A phenylalanine on a loop of the target was the landmark of this site, with side chains from two binder helices gathered around it. The target was the bacterial [ribosomal protein uS5]-alanine N-acetyltransferase, and the binder was a miniprotein of 70 residues.

Here is the target's sequence: MTFPTAGIRTARLLLLPAQPSHACALQAYLRENRDYLQAWEPSRDEAFFELDTITERLETMADKTASGEALHLLLFSQDKIVGACNFSNVVRGAFQACHLGYALAESAQGQGLMHEALKAAIAHVFDEMQLHRIMANYRPENERSARLLARLGFEREGEARAYLKINGVWADHVLTALINPKDS

And here is the binder we started from: MRRLTEEEFQEIMQELHDAYEEAKEKRGIEKATPFFFLAHAFAMFVQEGDLEMAQEKLDALENKRDILRR

Predicted starting complex, target first:
Amino acid sequence: MTFPTAGIRTARLLLLPAQPSHACALQAYLRENRDYLQAWEPSRDEAFFELDTITERLETMADKTASGEALHLLLFSQDKIVGACNFSNVVRGAFQACHLGYALAESAQGQGLMHEALKAAIAHVFDEMQLHRIMANYRPENERSARLLARLGFEREGEARAYLKINGVWADHVLTALINPKDS
Amino acid sequence: MRRLTEEEFQEIMQELHDAYEEAKEKRGIEKATPFFFLAHAFAMFVQEGDLEMAQEKLDALENKRDILRR
């Protein structure tokens, strides 16, 4: 087990490993934020929001977290899910790297909650999971993500913006990474 | 591709990491980062047992390494 079962409490949040018992709370979060998150995420069919589908996703997330292939965290404020932090595609060996994705409820925006959550979660990934690199990417127009990742210390590694100026193609993402300070 | 032993897999991953570091030093991080991304994807597919996708990523890595070494 790579994360405490009782979770990690921050000033305003409880970060819990995603489990099938969270299915109703996650369903409520996904339904409440469907229109808001659609701007930044793939289109979802109605099955995506059904309890059985959500439960199966949570089972997979819990299995991958237990095996160390990922760390899937749900952000609780009181008894409601307000967001998620997902560290996925853990590759060991010479790479010691993973990808970070995150989402926050519309009503929770603008209060520093994702920064608070990610600061605690990243510390766990570096200190307890002993990874070297966390990679995160964002669409260029996503200024909120750009500022958040910069404040967390992520550095831009792919300068698609400069490359896009040469080719004019609007398909690439800004690629960033955060290196474990114990390795630098 | 055939199934790799753990030793064979780690040898390939070390070679890919060395190539990434060389590209980063010679060409800069912006040129090297897509190579890292592909190497990470290769490892993921090997670990998942998707040998067809793993071979596809390895072929792309070899082409990109050749370009970066010009």

Every structure and binding outcome you will hear about was estimated by computation, and none was measured.

That phenylalanine was the target's Phe95. The binder's first helix met it with Met13 and His17, while the second helix ran past it and across neighbouring strands, which carried the target's Met135, Glu157 and Leu175. Each mutant was made from the running best, initially the starting design, and compared with it.

We began with Ile29→Asn, in the binder's second helix, where the isoleucine rested against the target's Glu157. Set against the running best, this mutant was predicted to be worse. It could not be placed on the target with confidence, so any explanation is an inference, but a polar amide may have covered the glutamate's hydrocarbon stem less well.

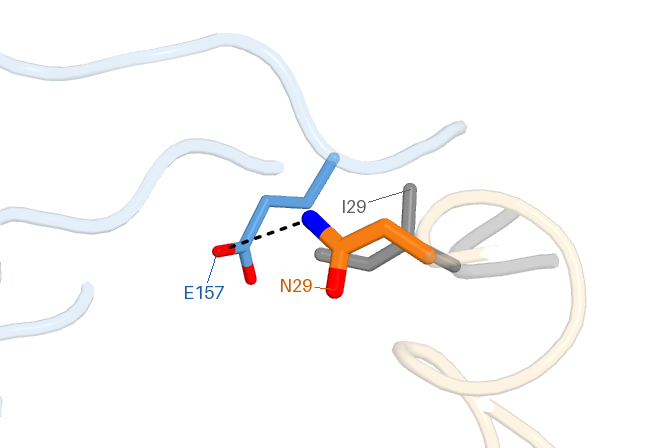
Ile29→Asn beside the target's Glu157, with the old side chain in gray, the new one in orange and the target's residues in blue. Each close-up shows one of several predicted models, with close polar atoms joined by dashes; the text goes by what most predictions agree on, which may be fewer bonds.

Ala39→Met lengthened a binder alanine that sat against the target's Phe95. The mutation was computed to be unfavorable for binding, and no reliable pose emerged. A methyl group lets a helix come very close to an aromatic ring, and methionine probably needed more room than there was.

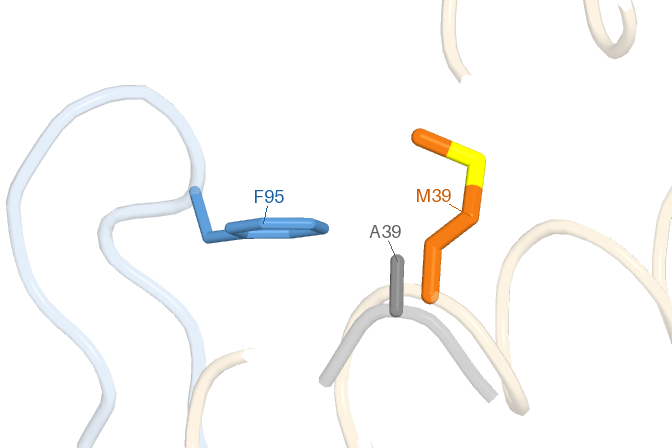
Ala39→Met next to the target's Phe95.

Next came His40→Trp. The binder's histidine hydrogen-bonded to the backbone of the target's Asn89 and lay against that residue, Val91 and Met135. In the prediction, this variant looked like a worse binder than the running best. Its placement was uncertain, though a rigid double ring may simply have been too bulky between loop and strand.

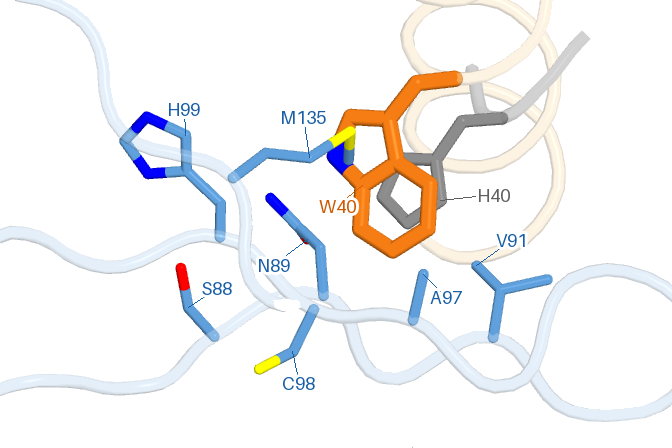
His40→Trp among target residues including Asn89, Val91, His99 and Met135.

Ile29→Ala returned to the binder isoleucine that leaned on the target's Glu157. The modelled interface was plausibly less stable afterwards, and there were no trustworthy contacts to inspect. Taken together, alanine and asparagine suggested that this position benefited from a sizeable nonpolar side chain.

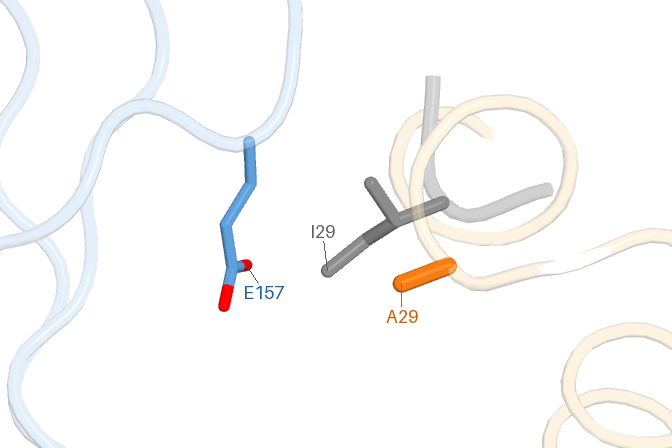
Ile29→Ala with the target's Glu157.

Farther along the second helix, Gln47→Met replaced a glutamine that only grazed the target's Val90 and Val91. The computed comparison came out about even, and the running best kept its glutamine. Methionine brushed the same valines just as lightly, so its greasier side chain apparently found little extra surface to bury.

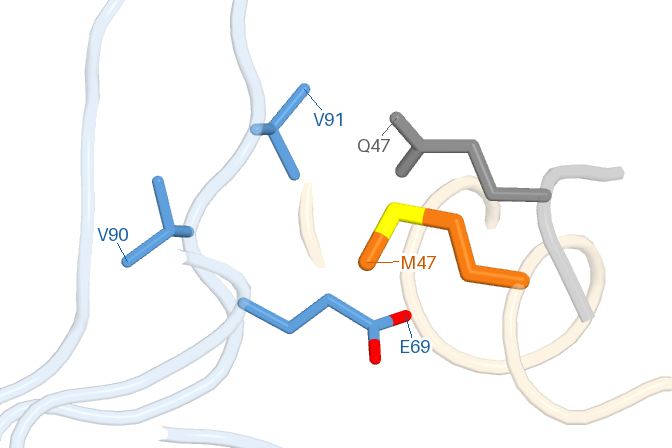
Gln47→Met near the target's Glu69, Val90 and Val91.

Gln47→Phe put a ring at that same lightly touching position. This was predicted to be strongly unfavorable for binding, and it left the pose in doubt. The glutamine's sparse contacts did not explain so large a loss, although a stiff ring may have failed to fit where flexible chains could bend away.

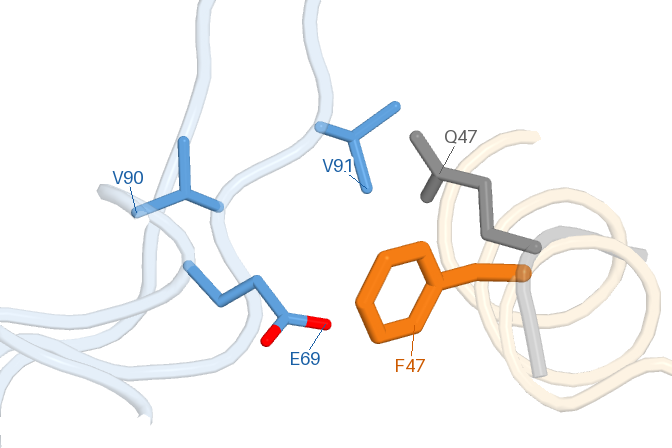
Gln47→Phe, laid onto the earlier design's pose, near the target's Glu69, Val90 and Val91.

In the binder's first helix, Tyr20→Phe removed the hydroxyl from a tyrosine that just reached the target's Arg133. As modelled, the variant looked like a far worse binder than the running best, with no dependable placement. So faint a contact hardly accounted for that. Perhaps the hydroxyl helped to hold the binder's own helices in position.

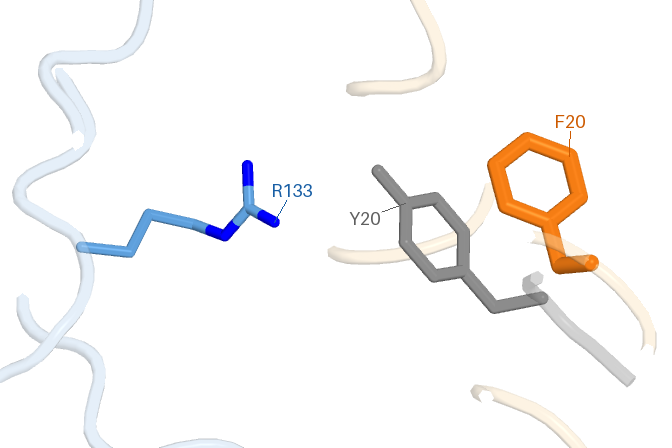
Tyr20→Phe, overlaid on the earlier design's pose, beside the target's Arg133.

Ala43→Ile enlarged a second-helix alanine that lay against the target's Val91. The calculation pointed to a less stable interface and gave no clear binding arrangement. Isoleucine branches close to the backbone, so it could have crowded the valine, and it also favors a helix less than alanine does.

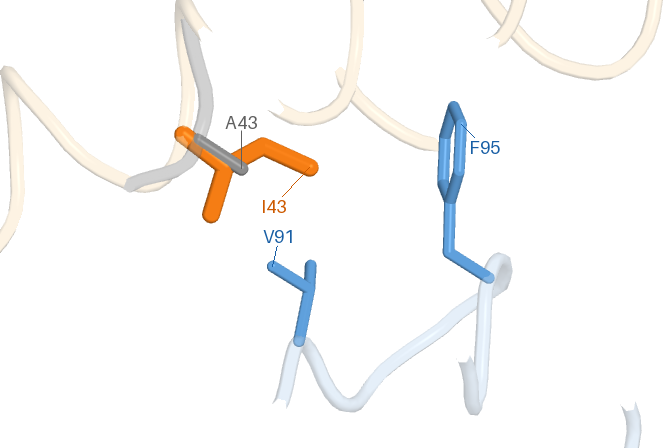
Ala43→Ile, set on the earlier design's pose, with the target's Val91 and Phe95.

Thr33→Asn exchanged one polar side chain for another. The binder's threonine hydrogen-bonded to the backbone of the target's Glu157 and nestled against that residue and Leu175. Relative to the running best, the prediction was worse, and the new contacts could not be trusted. Asparagine probably could not reproduce threonine's compact pairing of a hydroxyl for bonding with a methyl for packing.

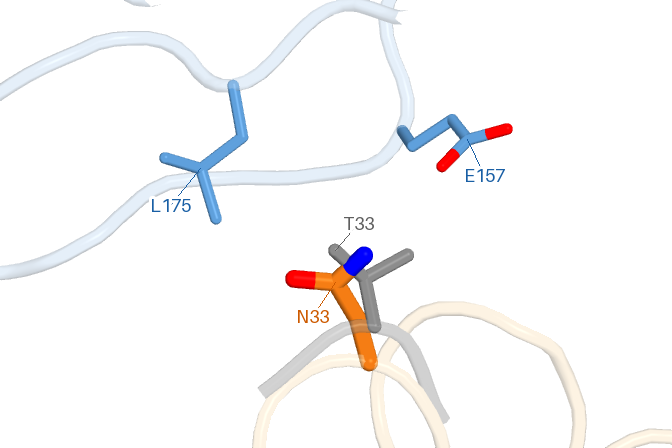
Thr33→Asn alongside the target's Glu157 and Leu175.

One helical turn along, Phe37→Trp changed a binder phenylalanine that touched the target's Leu175. The mutation was predicted to be favorable for binding, and this mutant became the running best. Tryptophan kept the Leu175 contact and also reached the target's His99, Met135 and Asn137. Its broader ring seemed to cover strand surface that phenylalanine had left open.

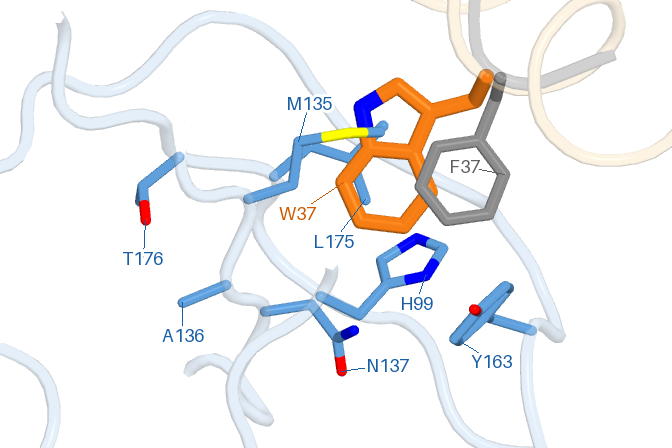
Phe37→Trp with target residues including His99, Met135, Asn137 and Leu175.

With Trp37 carried forward, Thr33→Ile revisited the binder threonine that bonded to the target's Glu157 backbone and touched Leu175. This variant looked, by computation, like a much poorer binder than the running best, and it had no convincing pose. Isoleucine preserves threonine's branching but lacks its hydroxyl, which suggested that shape alone was insufficient.

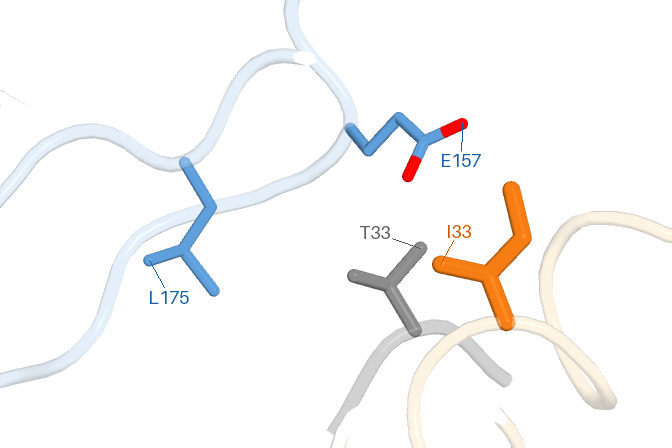
Thr33→Ile beside the target's Glu157 and Leu175.

Glu30→Asp shortened a second-helix glutamate that, in the running best, formed a salt bridge with the target's Arg156. The resulting interface was expected to be far less stable, and its geometry remained unresolved. The charge was unchanged, so reach was a likely cause, though aspartate's weaker preference for helices could also have contributed.

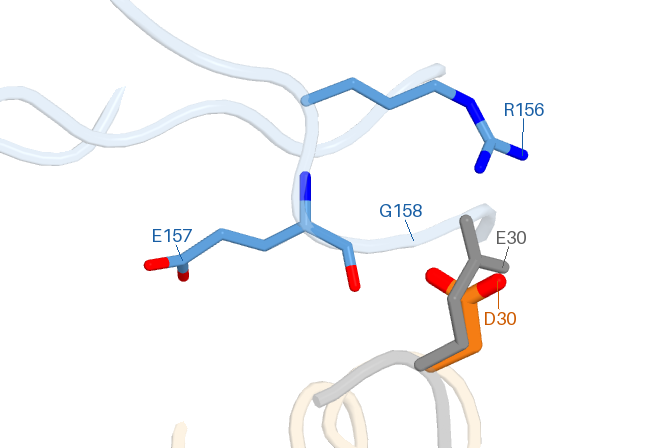
Glu30→Asp near the target's Arg156, Glu157 and Gly158.

Thr33→His put a ring capable of hydrogen bonding where the binder's threonine met the target's Glu157 and Leu175. Against the running best, it was computed to be far worse, without a credible placement. Asparagine, isoleucine and histidine had now all fallen short, consistent with a snug site that needed a hydroxyl at just the distance threonine provided.

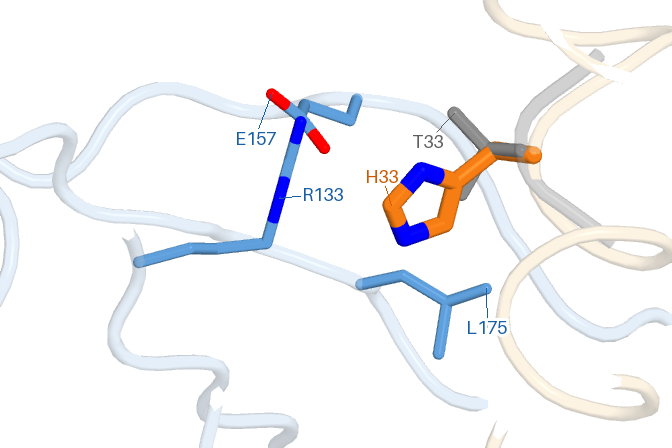
Thr33→His among the target's Arg133, Glu157 and Leu175.

His40→Met replaced the binder histidine that bonded to the target's Asn89 backbone and by now touched His99 as well as Asn89, Val91 and Met135. The mutation was modelled as favorable for binding and joined Trp37 in the running best. Methionine made a backbone hydrogen bond to Asn89 and settled against the target's Val91, Phe95, Ala97, His99 and Met135. A slender, flexible chain probably suited this largely nonpolar hollow better than either histidine or tryptophan.

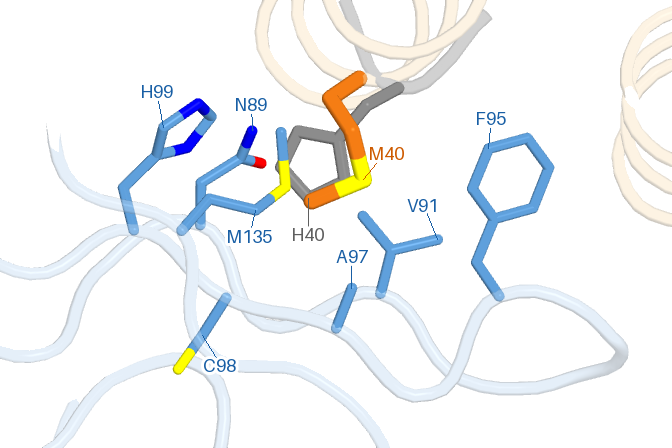
His40→Met with target residues including Asn89, Val91, Phe95, Ala97 and Met135.

Next door, Ala41→Asp added a charge at a binder position that had no persistent contact with the target. In the prediction, the variant looked like a better binder than the running best, and it took over that role. Aspartate made no lasting contact either, so the contacts did not explain the gain. Longer-range electrostatics or a small shift in the helix remained possibilities.

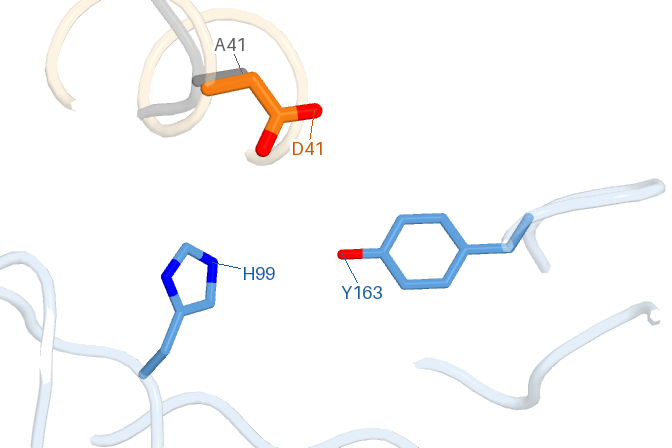
Ala41→Asp shown with the target's His99 and Tyr163.

Ala43→Ile was then tried on this background of Trp37, Met40 and Asp41, where the binder's alanine still sat against the target's Val91. The modelled interface was plausibly much less stable, and no firm pose was found. A loss on both backgrounds strengthened the inference that space here was tight.

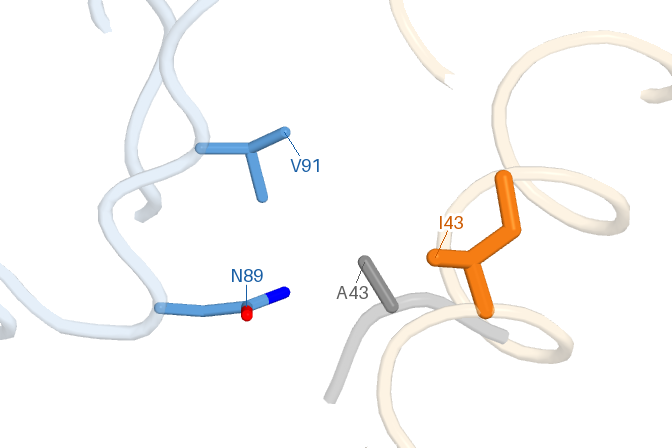
Ala43→Ile, superimposed on the earlier design's pose, near the target's Asn89 and Val91.

Trp37→Lys replaced the binder tryptophan, which now spread over the target's His99, Met135, Ala136, Asn137, Tyr163 and Leu175. Compared with the running best, the mutant was predicted to be worse, so tryptophan stayed. Lysine touched Met135 and Tyr163 and hydrogen-bonded to the latter, but it lost the other contacts. The new bond apparently could not repay the loss of a broad aromatic face.

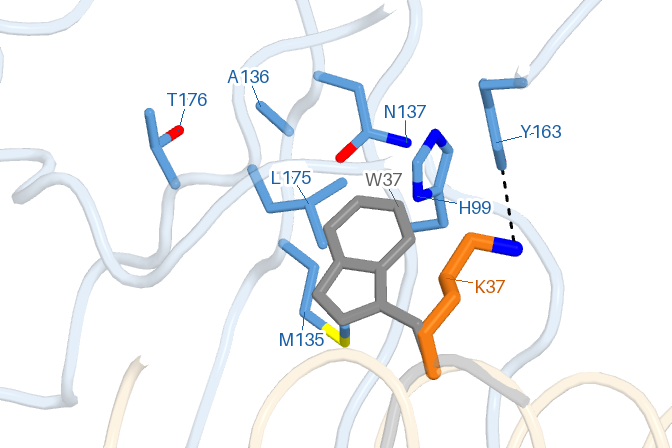
Trp37→Lys among target residues including His99, Met135, Tyr163 and Leu175.

The best design overall was therefore Phe37→Trp/His40→Met/Ala41→Asp. It was predicted to bind far better than the starting design, and its interface was modelled with confidence.

Here is its sequence: MRRLTEEEFQEIMQELHDAYEEAKEKRGIEKATPFFWLAMDFAMFVQEGDLEMAQEKLDALENKRDILRR

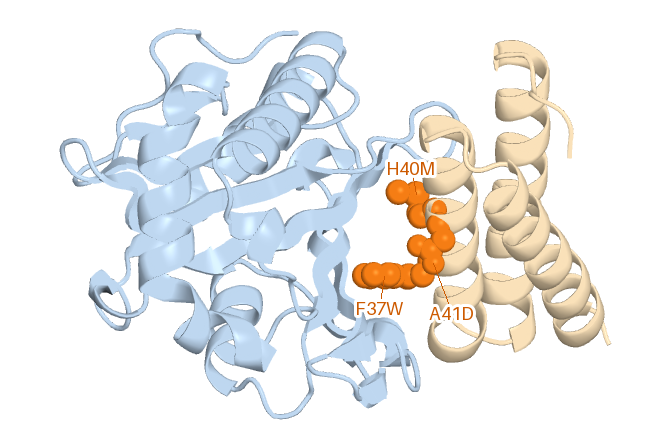
The whole final complex, with the target in pale blue, the binder in pale orange and the side chains that differ from the start as orange spheres.

So what did this target want from a binder? The predictions favored a helix with a closely fitted nonpolar face. At its centre, the binder's Trp37 laid a broad ring across the target's strands, and its flexible Met40 fitted between those strands and the loop. The binder's Met13, His17, Phe36 and Ala39 surrounded the target's Phe95, although of these only Ala39 was varied. Where the helix passed close to the loop, at binder positions 39 and 43, alanine was preferred to the larger residues tried.

Toward one end of that face, the predictions favored the binder's Ile29 against the target's Glu157, its Thr33 bonded to that glutamate's backbone, and its Glu30 reaching the target's Arg156. They also preferred tyrosine at binder position 20 and aspartate at 41, for reasons the contacts left open, and accepted either glutamine or methionine at 47.

What they argued against in the binder was extra bulk at 39 and 43, a large rigid ring at 40 or 47, a smaller or polar residue at 29, and lysine in place of the ring at 37. They also warned against mutations that seemed conservative, since shortening Glu30, or giving up the hydroxyl of Thr33 or Tyr20, brought some of the largest predicted losses.